# Tuning a minibinder against ribosomal protein bL21

The target is bacterial large ribosomal subunit protein bL21: MPKTDTKEKPFAVIPTGGKQYIVHEGDELDIEKIDAEEGGEVEFEAVLMTGKSGDVSIGDPEVDSVAVTGEVLEHGKGEKVEVVKFKRKNNYHRVRGHRQPYTTVKITSIS

The starting binder has 71 residues: SKYERLYRYYKRELRRLEREARRLYREIEKEGGPEKYGAGSKKMDQFVDLMEQIRVVKKIIRILEEFMAQQ

Computed backbone of the complex, before any changes:
């Protein structure tokens, strides 16, 4: 699929858990944990901005004509943390994961 | 216009996030910098999260700027 088609793909900006997310239909993303069951449906009550076919709709403060829904895929916590051993010459590498709770959702509809 | 109001909101949010990022970075530097802070540091994790949110908000601002320039 050519990436140029993504300009025509609908998007929405949603605020949840004190963070902002730019989403498209079919996206799977990790958001701040929400209180919903795995396999359950979630509707994001606030949509601040949406775009479709080169036209952008802006809320004042919310876009009333658009709903964003998703499916809860899982709840989890961060990835592995790799501990780097100290070396005398100050060469060390660090790989970090998130330890904060999160919810993975799949965006099923931006309407 | 509502575009200008939302743009100002995100510009303000970006400034807030950048201030917090600078504050957190200064704390990390005071404790010996990222290379001496230790693996799995909570402050470093928080800083990385904050920088990611700054990147998202900057994208939103850029979308708004491009749309307003086409008007």
């Amino acid at each position: 699929m050519p990436k140029t088609d993504t300009k025509e793909k609908p998007f929405a900006v949603i605020p949840t858990g004190g963070k902002q997310y730019i989403v498209h239909e079919g996206d799977e993303l990790d958001i701040e944990k929400i209180d919903a069951e795995e396999g359950g449906e979630v509707e994001f009550e606030a949509v601040l901005m949406t775009g479709k076919s080169g036209d952008v709709s802006i809320g004042d403060p919310e876009v009333d004509s658009v709903a964003v829904t998703g499916e809860v895929l899982e709840h989890g916590k961060g990835e592995k943390v790799e501990v780097v051993k100290f070396k005398r010459k100050n060469n060390y590498h660090r790989v970090r994961g998130h330890r904060q709770p999160y919810t993975t959702v799949k965006i099923t509809s931006i309407s | 216009s509502k575009y200008e109001r939302l743009y100002r909101y995100y510009k303000r949010e970006l400034r807030r996030l950048e201030r917090e990022a600078r504050r957190l970075y200064r704390e990390i530097e005071k404790e010996g910098g990222p290379e001496k802070y230790g693996a799995g540091s909570k402050k470093m994790d928080q800083f990385v999260d904050l920088m990611e949110q700054i990147r998202v908000v900057k994208k939103i601002i850029r979308i708004l700027e491009e749309f307003m320039a086409q008007q």

The binder's two helices lie against target strands that offer hydrophobic side chains (Phe11, Val13, Ile22, Met49, Val56, Ile58), with Lys19, Gln20 and loop residue Asp60 as polar partners. All structures and binding outcomes here are computer predictions, not measurements. Each variant is built on, and compared with, the current lead, initially the starting binder.

## 1. P34S/S41L

Binder Pro34, in the loop, and Ser41, in helix 2, have no steady target contact. What does replacing them do?

Result: The variant comes out ahead in the prediction and becomes the current lead. The pose shifts, with Ser34 grazing target Val95 and Leu41 brushing Arg96 and His98. Such faint contacts hardly explain the gain.

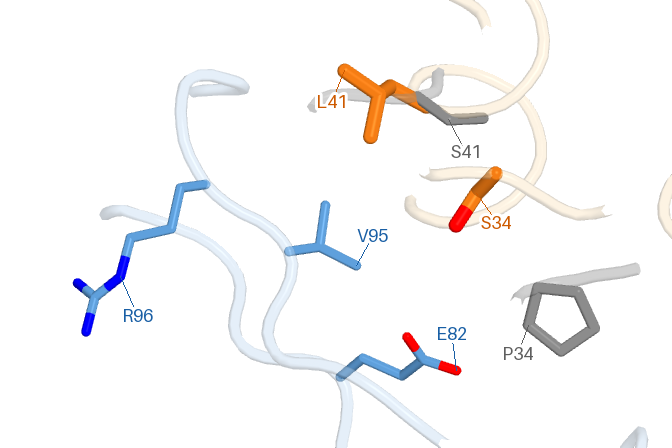
P34S/S41L near target Glu82, Val95 and Arg96, with the old binder overlaid on the new pose; old side chains are gray, new ones orange and target residues blue. These views use one predicted model apiece and draw its polar contacts as dashes; only those that persist from model to model count as bonds in the text.

## 2. Y25K/D45Y

Binder Tyr25 rests on target Phe86, and Asp45 on target His98. How do lysine and tyrosine fare here?

Result: This is a poorer predicted binder, with no reliable pose. Losing the aromatic pairing with Phe86 may contribute.

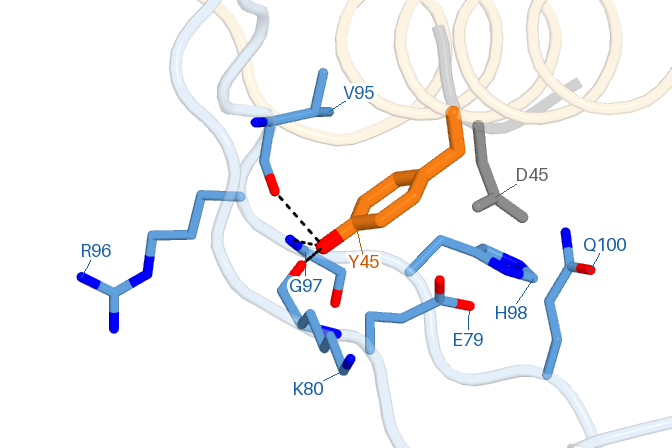
D45Y near target Arg96, Gly97 and His98.

## 3. Y9V/Q53R

Binder Tyr9 skims target Gln20, while Gln53 lies against Lys19 and hydrogen-bonds to Gln20's backbone. What happens with valine and arginine?

Result: The predicted effect is negative, and the binder's placement becomes uncertain. Arginine could be repelled by target Lys19, though Y9V may also matter.

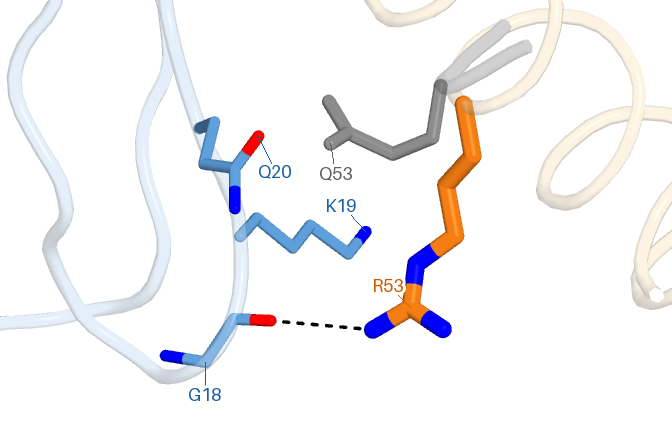
Q53R with target Gly18, Lys19 and Gln20.

## 4. R5M/I60L

Binder Arg5 forms a salt bridge with target Asp60, and binder Ile60 sits on target Val13 and Ile22. What follows from changing both?

Result: The modelled interaction gets weaker, leaving no dependable pose. Methionine cannot form the salt bridge, and leucine's different branching may fit less well.

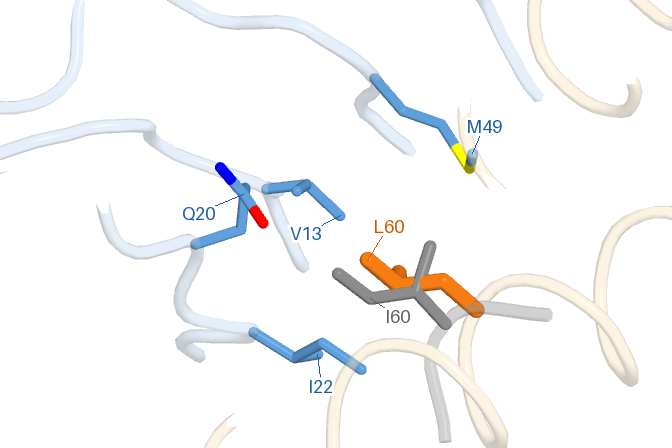
I60L with target Val13, Gln20, Ile22 and Met49.

## 5. R5K/F67W

Binder Arg5 pairs with target Asp60, and Phe67 covers target Asp55 and Val56. How do their chemical relatives compare?

Result: Predicted binding is about the same, so the current lead stays. Lys5 only just reaches Asp60, and Trp67 keeps the Val56 contact. The full salt bridge seems dispensable in this pairing.

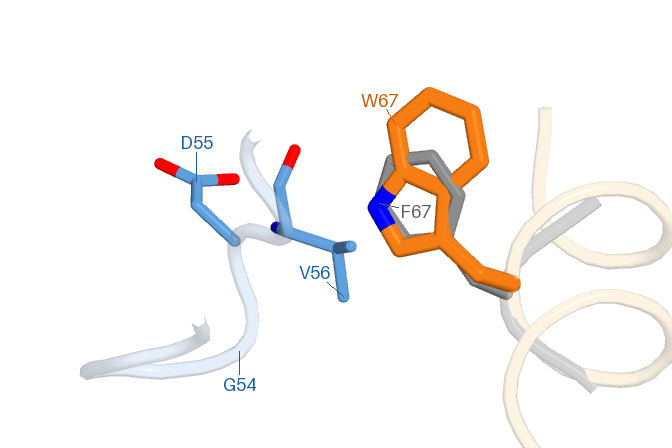
F67W with target Gly54, Asp55 and Val56.

## 6. M44Y/V56W

Binder Met44 contacts target Phe86, and binder Val56 nestles against target Gln20 and Ile22. What do aromatic side chains do here?

Result: The variant comes out far behind in the prediction, without a trustworthy pose. Tryptophan may be too bulky for the valine's space, but M44Y could share the blame.

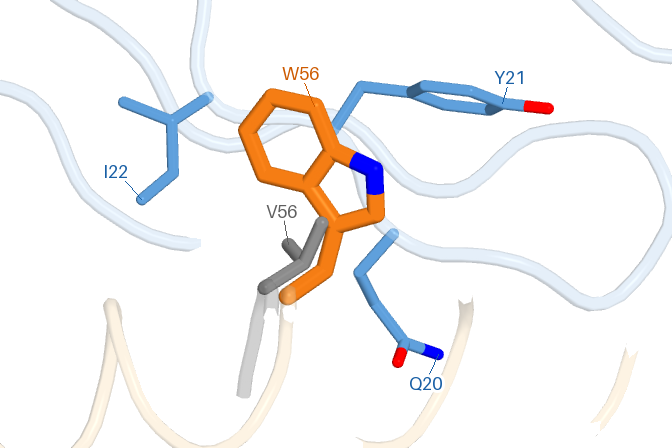
V56W with target Gln20, Tyr21 and Ile22.

## 7. Y25V/K42A

Binder Tyr25 leans on target Phe86, while Lys42 grazes target His98. What does shortening both do?

Result: The pair is predicted to impair binding. The pose moves, and neither new residue holds a steady contact. Together with variant 2, this suggests that Tyr25's ring is useful.

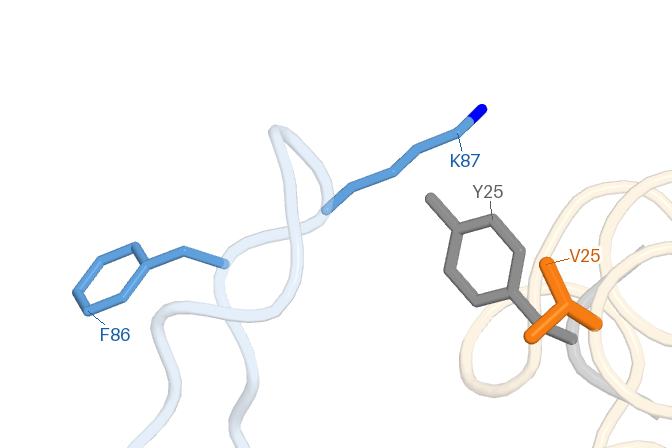
Y25V near target Phe86 and Lys87.

## 8. Y10Q/F67V

Binder Tyr10 lies against target Gln20 and hydrogen-bonds to it, and Phe67 covers target Asp55 and Val56. How do smaller side chains fare?

Result: This is a far better predicted binder and the new current lead. Gln10 keeps the hydrogen bond, and Val67 still meets target Val56. In the shifted pose, binder Ile60 gains target Gln20, while Asp45 leaves His98 and Gln53 loses its hydrogen bond. Less bulk may let the helices settle closer, though neither substitution is tested alone.

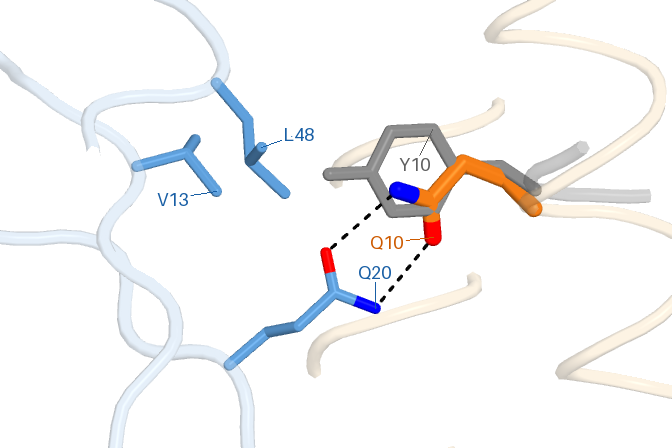
Y10Q with target Val13, Gln20 and Leu48.

## 9. Y3I/Q53V

Binder Tyr3 rests on target Ile58, and Gln53 on target Lys19. What do branched hydrophobic residues change?

Result: The variant falls behind in the prediction. Both positions keep their partners, but the pose shifts and binder Leu64 loses target Ile58. Poorer coverage of that hydrophobic residue may be the cost.

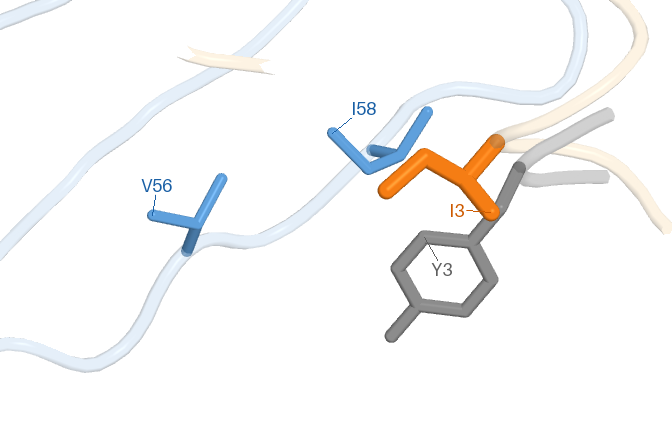
Y3I with target Val56 and Ile58.

## 10. V48W/K59Y

Binder Val48 lightly touches target Arg94, and Lys59 lies along target Ile22. What is the effect of two added rings?

Result: The modelled interaction gets much weaker. Trp48 finds no steady partner. Tyr59 keeps Ile22, but the pose shifts and binder Ile60 loses it, suggesting that added bulk disturbs the central packing.

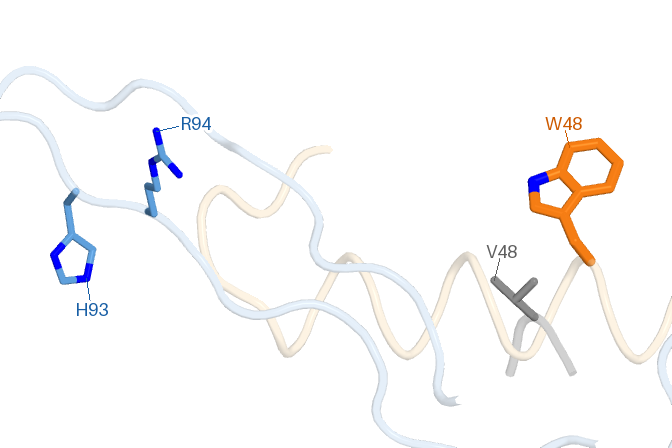
V48W near target His93 and Arg94.

## 11. F47H/L64I

Binder Phe47 has no steady contact, while Leu64 sits on target Met49 and Ile58. How do histidine and isoleucine compare?

Result: The predicted effect is positive, and this becomes the current lead. Ile64 keeps both partners, and His47 meets target Asn91 and Tyr92, where a polar ring plausibly suits. As the pose shifts, binder Arg5, Leu6 and Val48 gain packing against target Asp60, Leu48 and Tyr92 respectively, while Lys2 loses its hydrogen bond to Ile58's backbone. Either substitution could be responsible.

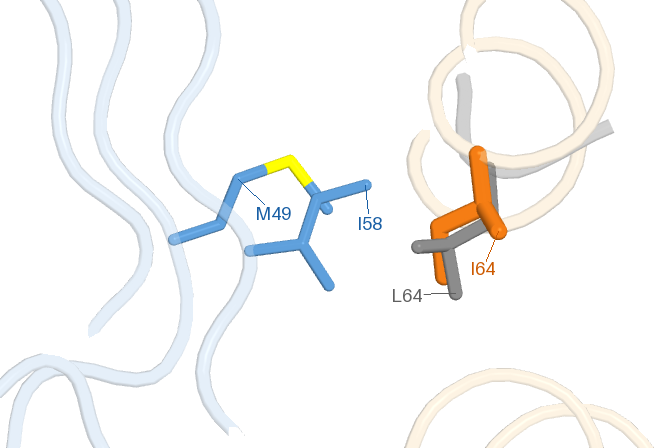
L64I with target Met49 and Ile58.

## 12. G33R/D45Y

Binder Gly33 has no steady contact. Asp45 now touches target Val81 and holds Arg94 through a salt bridge and a backbone hydrogen bond. What happens when both grow?

Result: Predicted binding is essentially unchanged. Arg33 finds no lasting partner, and Tyr45 moves to target His98. Binder Met44 gains target Phe86, perhaps offsetting Tyr25's lost hold on Asn90 and Arg5's lost packing on Asp60.

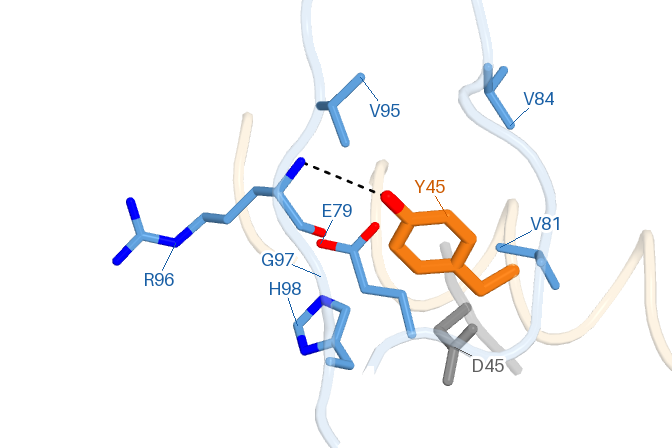
D45Y near target Val81, Arg96 and His98.

## 13. D45Y/K59E

Binder Asp45 engages target Val81 and Arg94, while Lys59 lies on target Ile22, near the like-charged Lys7. What does tyrosine plus a charge reversal do?

Result: The prediction stays about level. Tyr45 packs against target Arg99 and hydrogen-bonds to it, and Glu59 keeps Ile22. Any relief of repulsion may be cancelled as the pose shifts and binder Tyr25 leaves target Asn90 and Tyr92.

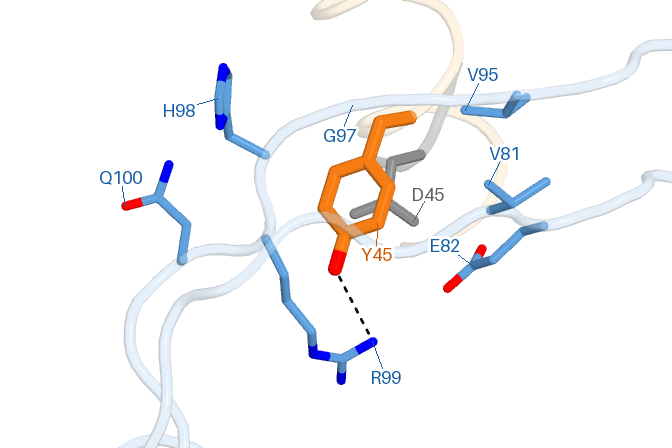
D45Y with target Val81, His98 and Arg99.

## 14. G38K/V48M

Binder Gly38 lacks a steady partner, and Val48 touches target Tyr92, His93 and Arg94. How do longer side chains fare?

Result: The variant is a comparable predicted binder. Lys38 makes no steady contact, Met48 reaches target Arg96 instead, and binder Tyr25 again loses Asn90 and Tyr92. This region seems to accept alternative arrangements.

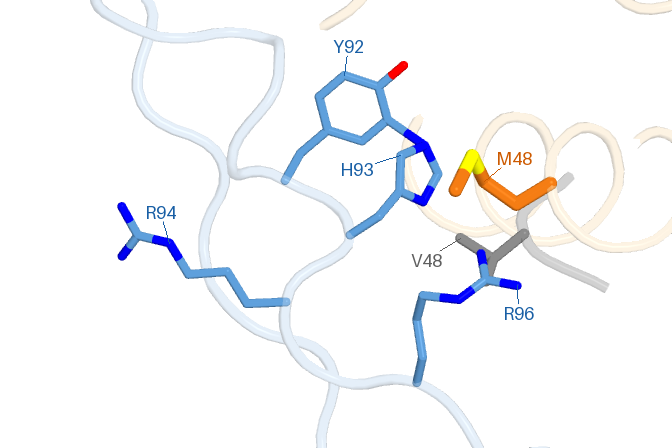
V48M near target Tyr92, His93, Arg94 and Arg96.

## 15. D45Y/Q70A

Binder Asp45 contacts target Val81 and Arg94, whereas Gln70 has no steady partner. What does this pairing do?

Result: The predicted effect is neutral. Ala70 stays clear, Tyr45 again packs and hydrogen-bonds with target Arg99, and binder Tyr25 loses Asn90 and Tyr92. The exchange of contacts appears roughly even.

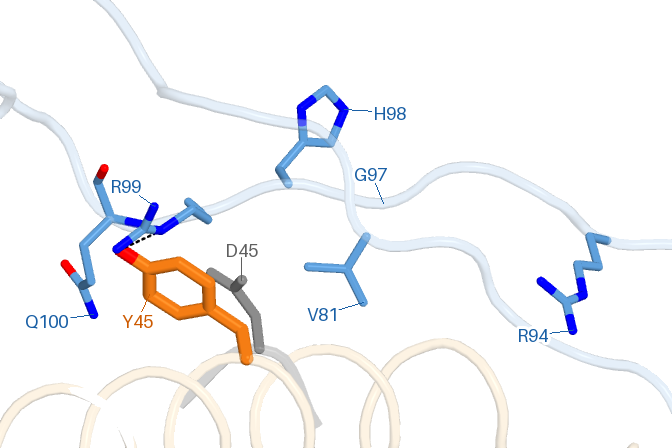
D45Y with target Val81, Arg94 and Arg99.

## 16. D45Y/H47Y

Binder Asp45 meets target Val81 and Arg94, and His47 meets target Asn91 and Tyr92. How do two tyrosines compare?

Result: The modelled interaction holds roughly steady, and the current lead stays. Tyr45 rests on target Gly97, Tyr47 has no steady contact, and binder Tyr25 loses Asn90 and Tyr92. The contacts do not explain why these losses cost so little.

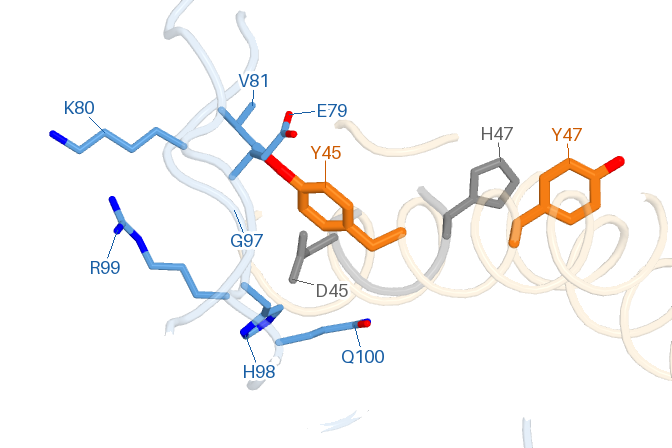
D45Y/H47Y near target Val81, Gly97 and Arg99.

## What the target wants

Variant 11 is the best design, carrying P34S/S41L, Y10Q/F67V and F47H/L64I. It is a far better predicted binder than the start, with a confidently modelled interface.

Its sequence is: SKYERLYRYQKRELRRLEREARRLYREIEKEGGSEKYGAGLKKMDQHVDLMEQIRVVKKIIRIIEEVMAQQ

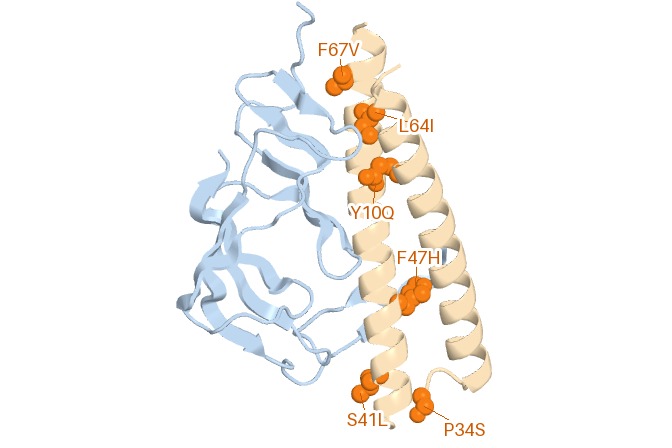
The final complex, with the target pale blue, the binder pale orange and side chains that differ from the start as orange spheres.

The predictions favor compact, branched hydrophobic residues along binder helix 2. Val56 and Ile60 cover target Gln20 and Ile22, Ile63 covers Phe11 and Met49, and Ile64 and Val67 join Tyr3 and Leu6 around target Ile58. Beside this core, they favor glutamine at binder positions 10 and 53, facing target Gln20 and Lys19, and a positive charge at position 5, facing Asp60.

In a second patch, binder Tyr25, His47 and Val48 gather around target Tyr92, while Asp45, Asp49 and Glu52 pair with Arg94. This patch looks more forgiving, since several rearrangements leave predicted binding level.

The predictions argue against tryptophan at binder positions 48 and 56, removing the ring at 25, and arginine or valine at 53. Each warning rests on paired substitutions, so the blame on any one position is an inference.